# A nanobody interface with Brachybacterium cysteine–tRNA ligase

## The starting design

The starting design was a 122-residue nanobody modelled against cysteine–tRNA ligase from Brachybacterium, possibly a single domain of the enzyme.

Target sequence: MDRQPFPLLIAWDYVLITEWYDGESYQEGPEPLLVIPASLAQALEQWSGEMGDAYADETGAVNPSRAEAHALDVRFDELVDDLRAEGFDVVQGDKWWRGR

Starting nanobody: QVQLQESGGGLVQAGGSLRLSCAASGRTDGIDAMGWFRQAPGKEREFVAAVNVENGVTYNADSVKGRFTISRDNAKNTVSLQMNSLKPEDTAVYYCAAMEKLGPFVVTPVYWGQGTQVTVSS

A model of the two together, with the target as the first chain:
Amino acid sequence: MDRQPFPLLIAWDYVLITEWYDGESYQEGPEPLLVIPASLAQALEQWSGEMGDAYADETGAVNPSRAEAHALDVRFDELVDDLRAEGFDVVQGDKWWRGR
Amino acid sequence: QVQLQESGGGLVQAGGSLRLSCAASGRTDGIDAMGWFRQAPGKEREFVAAVNVENGVTYNADSVKGRFTISRDNAKNTVSLQMNSLKPEDTAVYYCAAMEKLGPFVVTPVYWGQGTQVTVSS
């Protein structure tokens, strides 16, 4: 309980985002402290970097292939599942990039 | 390089108290949090408590809430774990960890101590 006063939003907007979020609004609280294995932390950062490379054209004129986009979306789902396996109550952020 | 040395472990009766201490030495300027983990025989290493070194906010696992208090003393490279109302299920090797940020809200253990045994007899 003391690790999470609220559910933890995991999202991406050209950087990895973590926020306290109850499903309706962001919540004030102490800075989230995600104590996780180094391998999972590295995987999150790698995924975020690969997303940035794939969606580097913020205008949407150049996009990743459908296969690349799908693989990145699947990896996001897997990373959220891994965080849940570490005991975190996670709200997965919207995949807003899919509507580009 | 950061070196961590735990002290204060030992044998104690249920209901008793112990205070663990962890001294960090070396290049500590990149450390963002310090804390304690424990591992009982046949179990996974689990989080116990941590303190954010920038803002002093403390975090506790549910299993130790109200019984254990993590603190960082004036030397700022030393953290302590006051363990009160000890139970046999608290028996474990306790590890100090120094943690670094990976992004704005993620910390991960980067350096580990050698561990100190805590044994709580019934």

Residues are numbered sequentially along each chain, without an antibody numbering scheme. All structures and binding effects here are model predictions, not experimental findings.

The nanobody's CDR3 loop lay along the target's Leu34–Ile36 strand, with Phe105 and Val107 hydrogen-bonding to it, backbone to backbone. Framework residues Phe37 and Phe47 covered the target's Val35, and Lys65 formed a salt bridge with its Asp2. From CDR2, Val57 and Tyr59 met the target's Pro30 and Leu33, respectively.

## CDR3 along the strand and helix

The first variant changed the nanobody's leucine 102, which rested against Ala41 in a target helix, to lysine. It was inferior to the starting design by the score. The model could not place it reliably, so its contacts were unknown, though a charge would plausibly be a poor partner for alanine's methyl group.

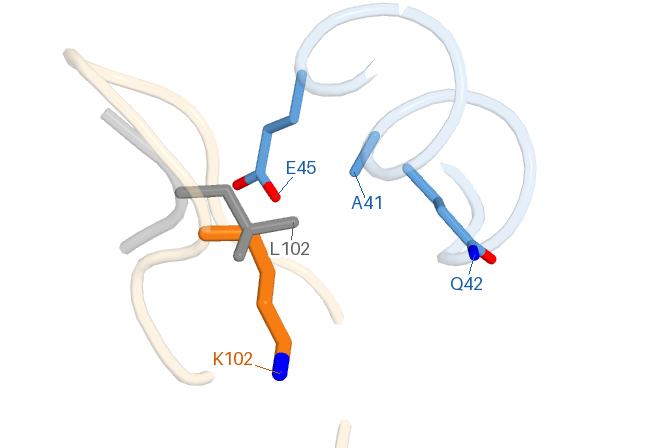
Leucine 102 to lysine near Ala41, Gln42 and Glu45, with the old side chain gray, the new one orange and target residues blue. Each close-up shows one of several predicted models, with close polar atoms joined by dashes; the description keeps to bonds found in a majority of the models.

Methionine 99, in contact with the target's Val35, was mutated to tyrosine. This was predicted to be harmful. No dependable binding arrangement emerged; a rigid ring may not fit where flexible methionine did.

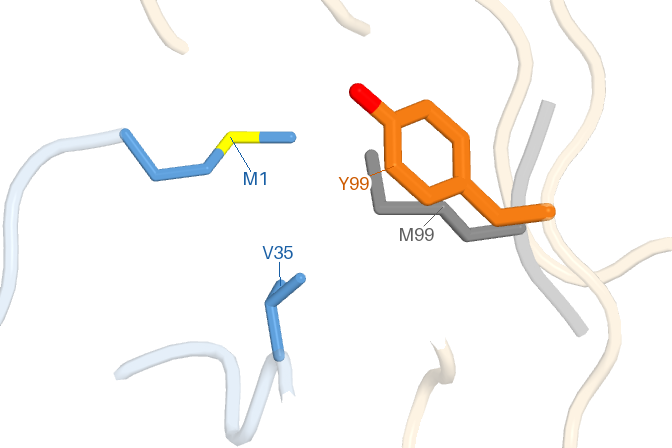
Methionine 99 to tyrosine, with the target's Met1 and Val35.

Mutating leucine 102 to glycine removed the side chain that touched the target's Ala41. The variant was less likely to bind than the starting design, by the model, and its placement was uncertain. Together with lysine, this suggested that the position benefits from a nonpolar side chain.

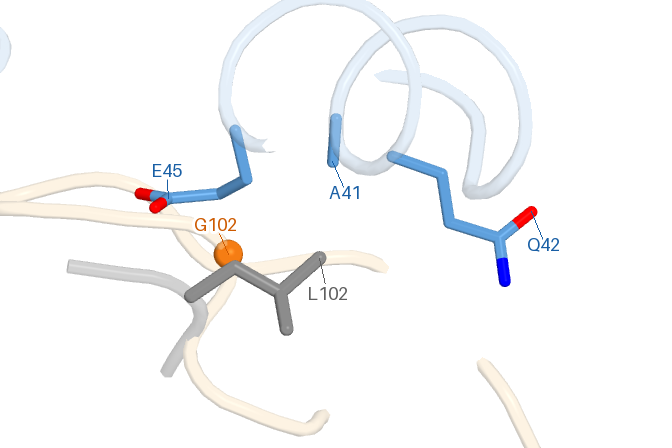
Leucine 102 to glycine, with the target's Ala41, Gln42 and Glu45.

Phenylalanine 105, which lay against the target's Thr18 and shared a backbone hydrogen bond with Leu34, was changed to glycine. The mutation was computed to be strongly favorable and was carried forward. Gly105 kept the Leu34 bond and added a backbone bond to Glu31. The nanobody's Tyr59 now reached Pro32, while its Leu102 touched Ile36 and bonded through its backbone to Thr18. Removing the ring probably let the loop settle more closely against the target.

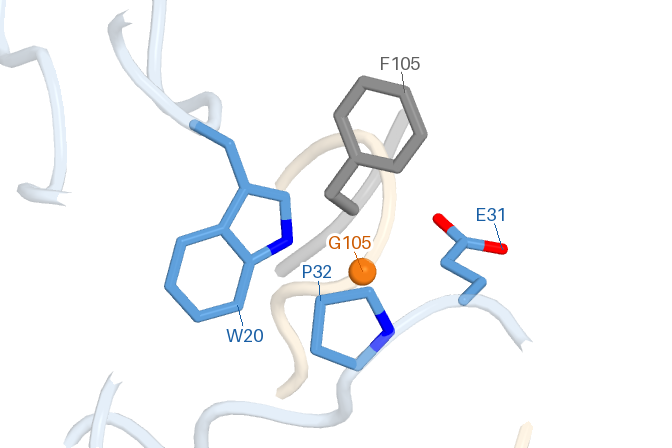
Phenylalanine 105 to glycine near the target's Trp20, Glu31 and Pro32, with the old binder laid onto the new pose.

In that design, threonine 108 touched the target's Ala41 and hydrogen-bonded to the backbone of Ile36 and Ala38. It was mutated to phenylalanine. The result was superior by the score and became the best design so far. The ring gave up those bonds but covered Ile36, Ala38 and Ala41. The nanobody's Leu102 traded its Thr18 bond and Ile36 contact for Leu16, and its Pro104 left Glu19. Burying the nonpolar patch between strand and helix apparently outweighed the losses.

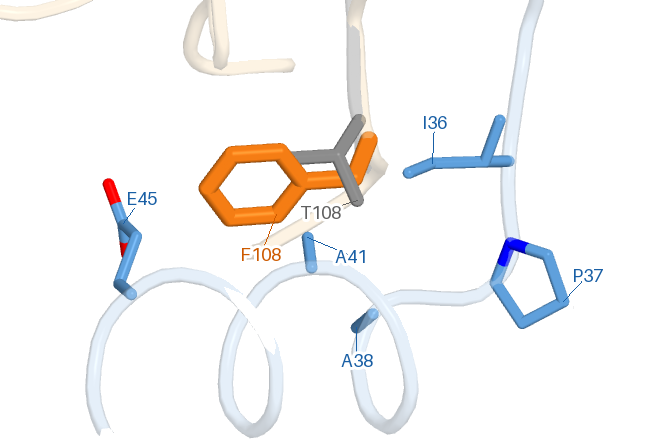
Threonine 108 to phenylalanine, with the target's Ile36, Pro37, Ala38, Ala41 and Glu45.

Valine 107 was shortened to alanine. The valine had nestled against the target's Leu33 and Val35 while its backbone paired with Leu34 and Ile36. This mutation was expected to reduce affinity sharply. The pairing survived, but both side-chain contacts disappeared, as did a bond from the nanobody's Tyr59 to the Glu31 backbone. Strand pairing seemed to need hydrophobic packing alongside it.

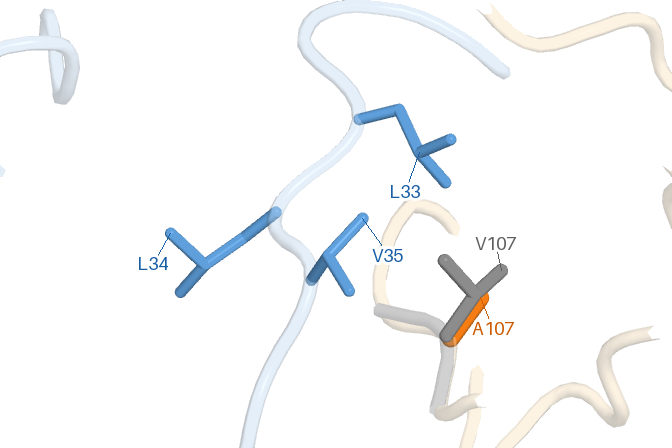
Valine 107 to alanine, with the target's Leu33, Leu34 and Val35.

## CDR2 beside the strand

Tyrosine 59, which touched the target's Pro32 and Leu33 and bonded to the Glu31 backbone, was mutated to aspartate. The change was predicted to be helpful, and this became the best design so far. Asp59 formed a salt bridge with Arg3, bonded to the Val35 backbone and touched Leu33 and Leu34. The nanobody's Asn52 also gained contact with Leu33, and its Val57 with Pro30 and Pro32. Although the target is acidic overall, the nearby arginine probably made a short, negative side chain suitable here.

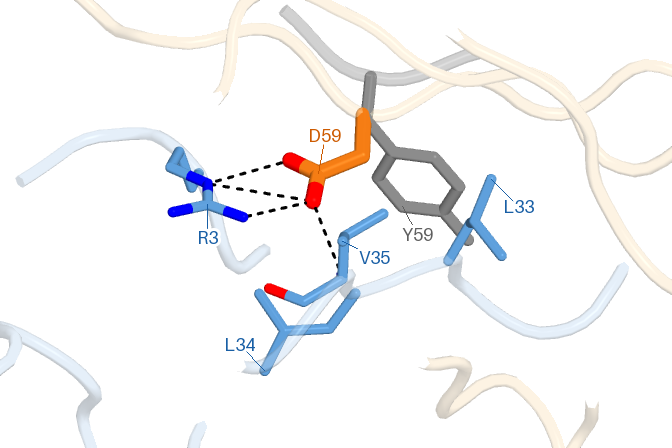
Tyrosine 59 to aspartate near the target's Arg3 and Leu33–Val35, with the old binder laid onto the new pose.

## CDR3 near the target's Thr18–Trp20

Glycine 105, with its backbone bonds to the target's Glu31 and Leu34, was changed to leucine. The variant was far inferior by the score. Leucine reached Leu8, Thr18, Glu19 and Trp20 and kept the Leu34 bond, but lost the one to Glu31. Although neighboring CDR3 residues gained contacts, the nanobody's Val57 left Pro30, and its Asp59 lost Leu33 and the Val35 bond. The added bulk may have shifted the whole binder.

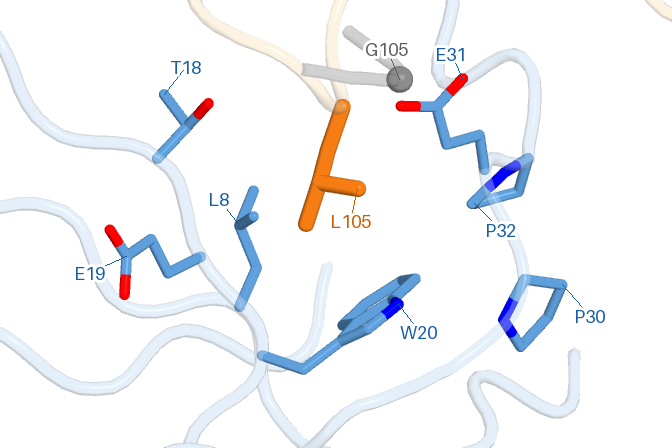
Glycine 105 to leucine, with target residues including Leu8, Thr18, Glu19, Trp20 and Glu31.

Another variant changed the same backbone-bonded glycine 105 to valine. This was computed to be unfavorable. Valine touched the target's Glu19, Trp20 and Glu31 and retained the Leu34 bond. However, the Glu31 backbone bond vanished, along with one between the nanobody's Pro104 and Trp20. Even this smaller side chain seemed to disturb the loop, despite contacts gained by binder residues Val57 and Leu102.

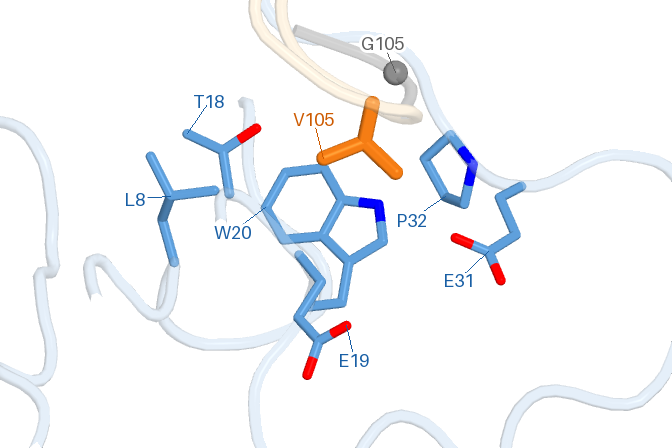
Glycine 105 to valine, with target residues including Glu19, Trp20 and Glu31.

Mutating glycine 105 to arginine put a long, charged side chain on the backbone that bonded to the target's Glu31 and Leu34. By the model, this variant was less likely to bind. Arg105 made a salt bridge with Glu19 and hydrogen bonds to Thr18, Gln27, Gly29 and Leu34. The Glu31 bond was lost again, as were the bonds from the nanobody's Asp59 to Val35 and Lys65 to Asp2. Every side chain tried here lacked the Glu31 backbone bond, suggesting that glycine's close approach mattered more than extra contacts.

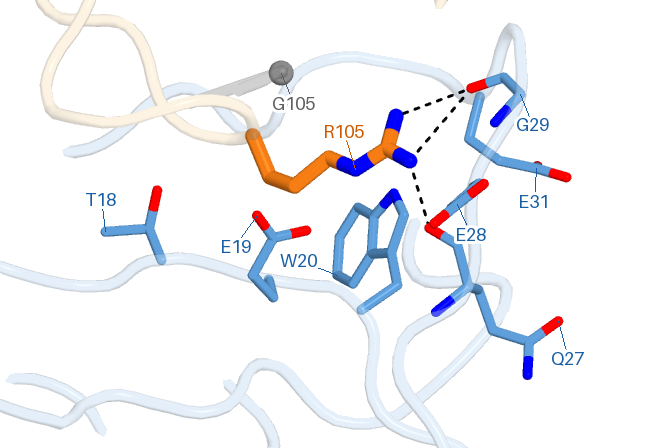
Glycine 105 to arginine, with target residues including Thr18, Glu19, Trp20, Gln27, Gly29 and Glu31.

## CDR2 and CDR3 around the strand

Alanine 50 in CDR2, which only grazed the target's Leu33 and Val35, was enlarged to isoleucine. The mutation was expected to reduce affinity. Ile50 pressed against Leu33, and the nanobody's Asn52 and Asn55 gained bonds to Glu31. However, its Val57 lost Pro30 and Pro32, and its Asp59 moved from Leu33 to Pro32. The larger residue probably displaced its neighbors.

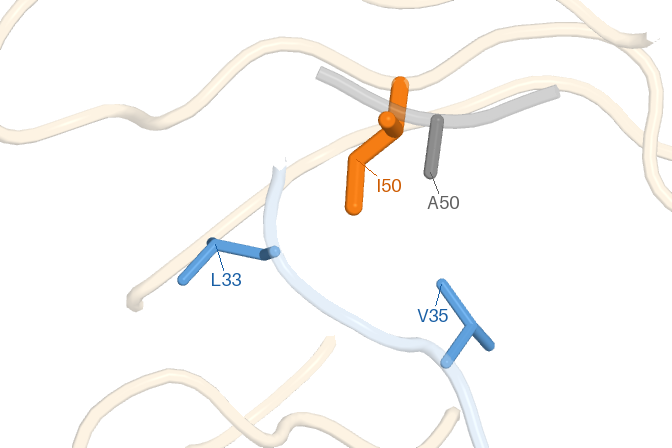
Alanine 50 to isoleucine, with the target's Leu33 and Val35.

Asparagine 52, resting on the target's Leu33, was mutated to serine. This was predicted to be harmless but offered no clear gain and was not kept. Serine maintained the contact, and the nanobody's Asn55 added a bond to the Glu31 backbone. Either small polar residue seemed adequate.

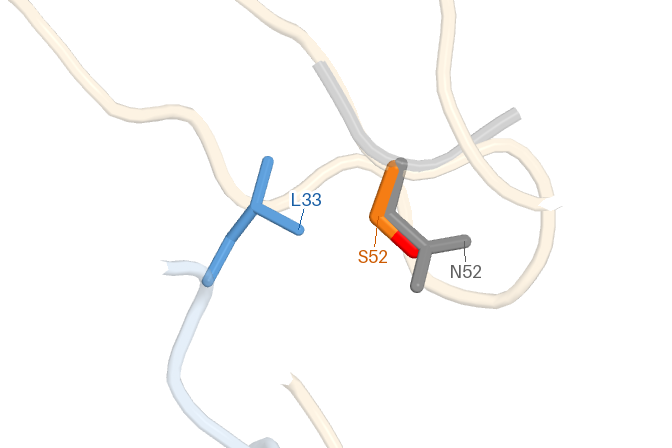
Asparagine 52 to serine, with the target's Leu33.

Proline 109 in CDR3, by then lying against the target's Ala38, was changed to threonine. The model rated the variant much less likely to bind and found no trustworthy placement for it. Proline restricts the backbone, so it may have held the preceding residues in shape for strand pairing, but there were no reliable contacts to test that explanation.

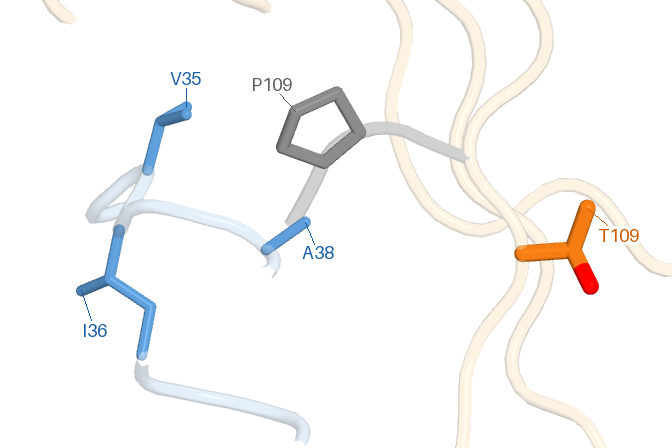
Proline 109 to threonine near the target's Val35, Ile36 and Ala38, with the variant laid onto the earlier design's pose.

Valine 51 in CDR2 had only marginal contact with the target's Leu33 and was mutated to methionine. The variant was about level with the best design so far by the score, and valine stayed. Methionine was equally distant, suggesting that this side chain contributed little to the interface.

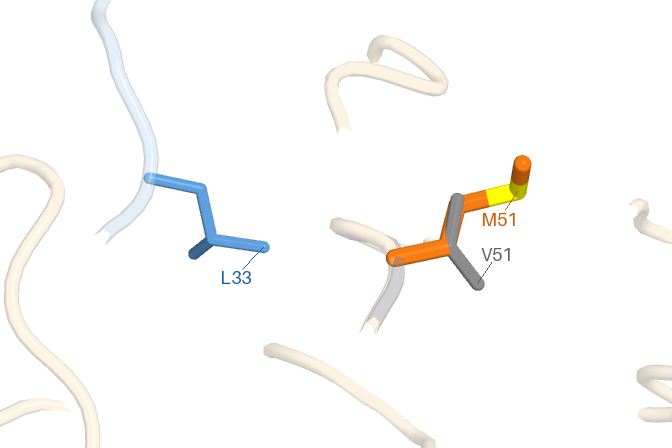
Valine 51 to methionine, with the target's Leu33.

Proline 104 in CDR3, whose backbone bonded to the target's Trp20, was changed to arginine. The mutation was computed to be neutral and was not adopted. Arg104 kept that bond, added one to Thr18 and formed salt bridges with Glu19 and Glu31, while the nanobody's Leu102 lost contact with Thr18. The cost of desolvating charges and losing proline's rigidity may have offset the new pairings.

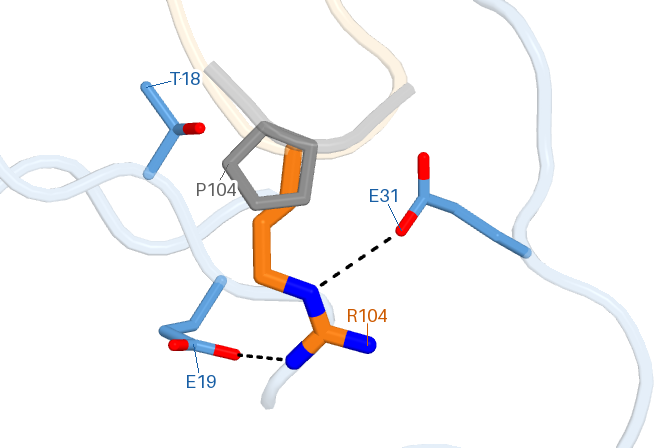
Proline 104 to arginine, with the target's Thr18, Glu19 and Glu31.

Asparagine 55 in CDR2, which touched the target's Pro30, was shortened to serine. Affinity was expected to remain about the same, and asparagine was retained. Serine made no persistent contact with the target, so the Pro30 interaction was probably dispensable at this position.

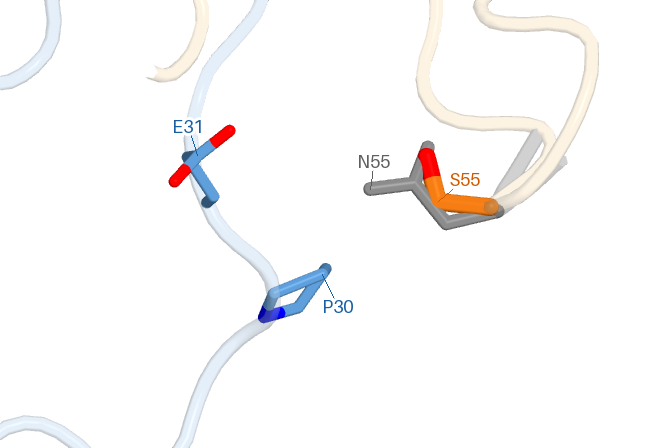
Asparagine 55 to serine, with the target's Pro30 and Glu31.

Valine 106 in CDR3, set against the target's Leu8 and Ile36, was mutated to isoleucine. This was predicted to be harmful. Isoleucine kept both contacts and added Thr18 and Trp20, but the nanobody's Phe47 left Arg3, and the bonds from its Asp59 to Val35 and Lys65 to Asp2 disappeared. One extra carbon may have tilted the binder away from the target's N-terminus.

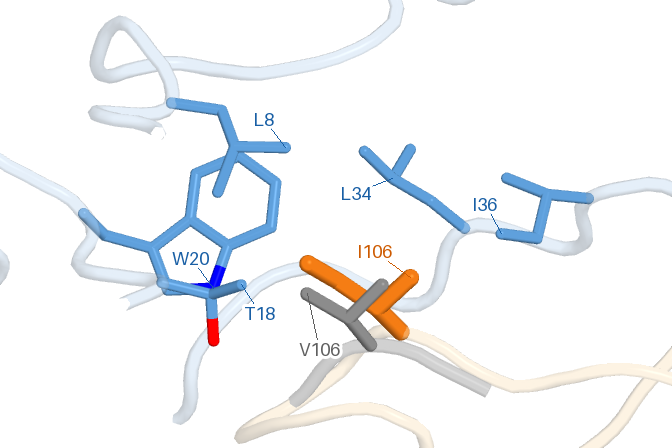
Valine 106 to isoleucine, with the target's Leu8, Thr18, Trp20, Leu34 and Ile36.

Leucine 102, now touching the target's Leu16, Thr18, Ala41 and Glu45, was changed to isoleucine. The variant was neither clearly superior nor inferior by the score, so leucine remained. Isoleucine exchanged Thr18 for Leu44, and the nanobody's Asn55 gained a bond to the Glu31 backbone. Given the earlier lysine and glycine results, nonpolar bulk seemed more important than exact branching.

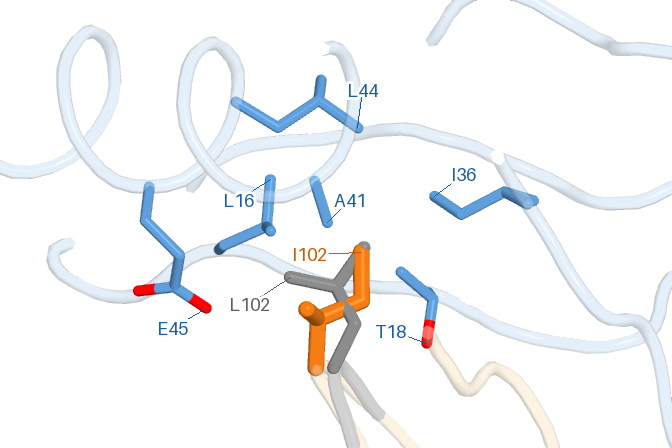
Leucine 102 to isoleucine, with the target's Leu16, Thr18, Ile36, Ala41, Leu44 and Glu45.

## The resulting interface

The best design overall carried three mutations: phenylalanine 105 to glycine, threonine 108 to phenylalanine and tyrosine 59 to aspartate. It was far superior to the start by the score, and the model was confident in its interface.

Final nanobody: QVQLQESGGGLVQAGGSLRLSCAASGRTDGIDAMGWFRQAPGKEREFVAAVNVENGVTDNADSVKGRFTISRDNAKNTVSLQMNSLKPEDTAVYYCAAMEKLGPGVVFPVYWGQGTQVTVSS

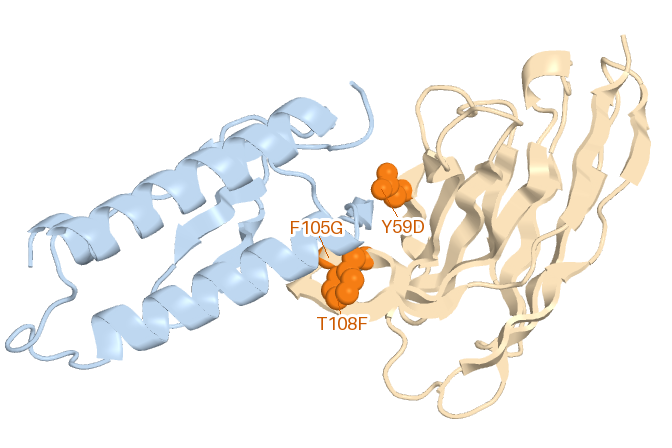
The whole final complex, with the target pale blue, the binder pale orange and side chains that differ from the start as orange spheres.

For this target, the predictions favor a CDR3 that pairs with the Leu34–Ile36 strand and covers the nonpolar surface around it. On the binder, that means glycine at 105 for a close backbone approach, valine at 106 and 107 for packing, and methionine at 99 against the target's Val35. Toward the helix, they favor phenylalanine at 108, proline at 109 and leucine or isoleucine at 102. In CDR2, they favor aspartate at 59 opposite the target's Arg3 and a small residue at 50. Binder positions 51, 52, 55 and 104 tolerated the substitutions tried.

The predictions argue against a side chain at 105, extra bulk at 50, 99 or 106, trimming 102 or 107, lysine at 102 and threonine at 109. New local contacts, even salt bridges, were often no advantage when contacts elsewhere were lost.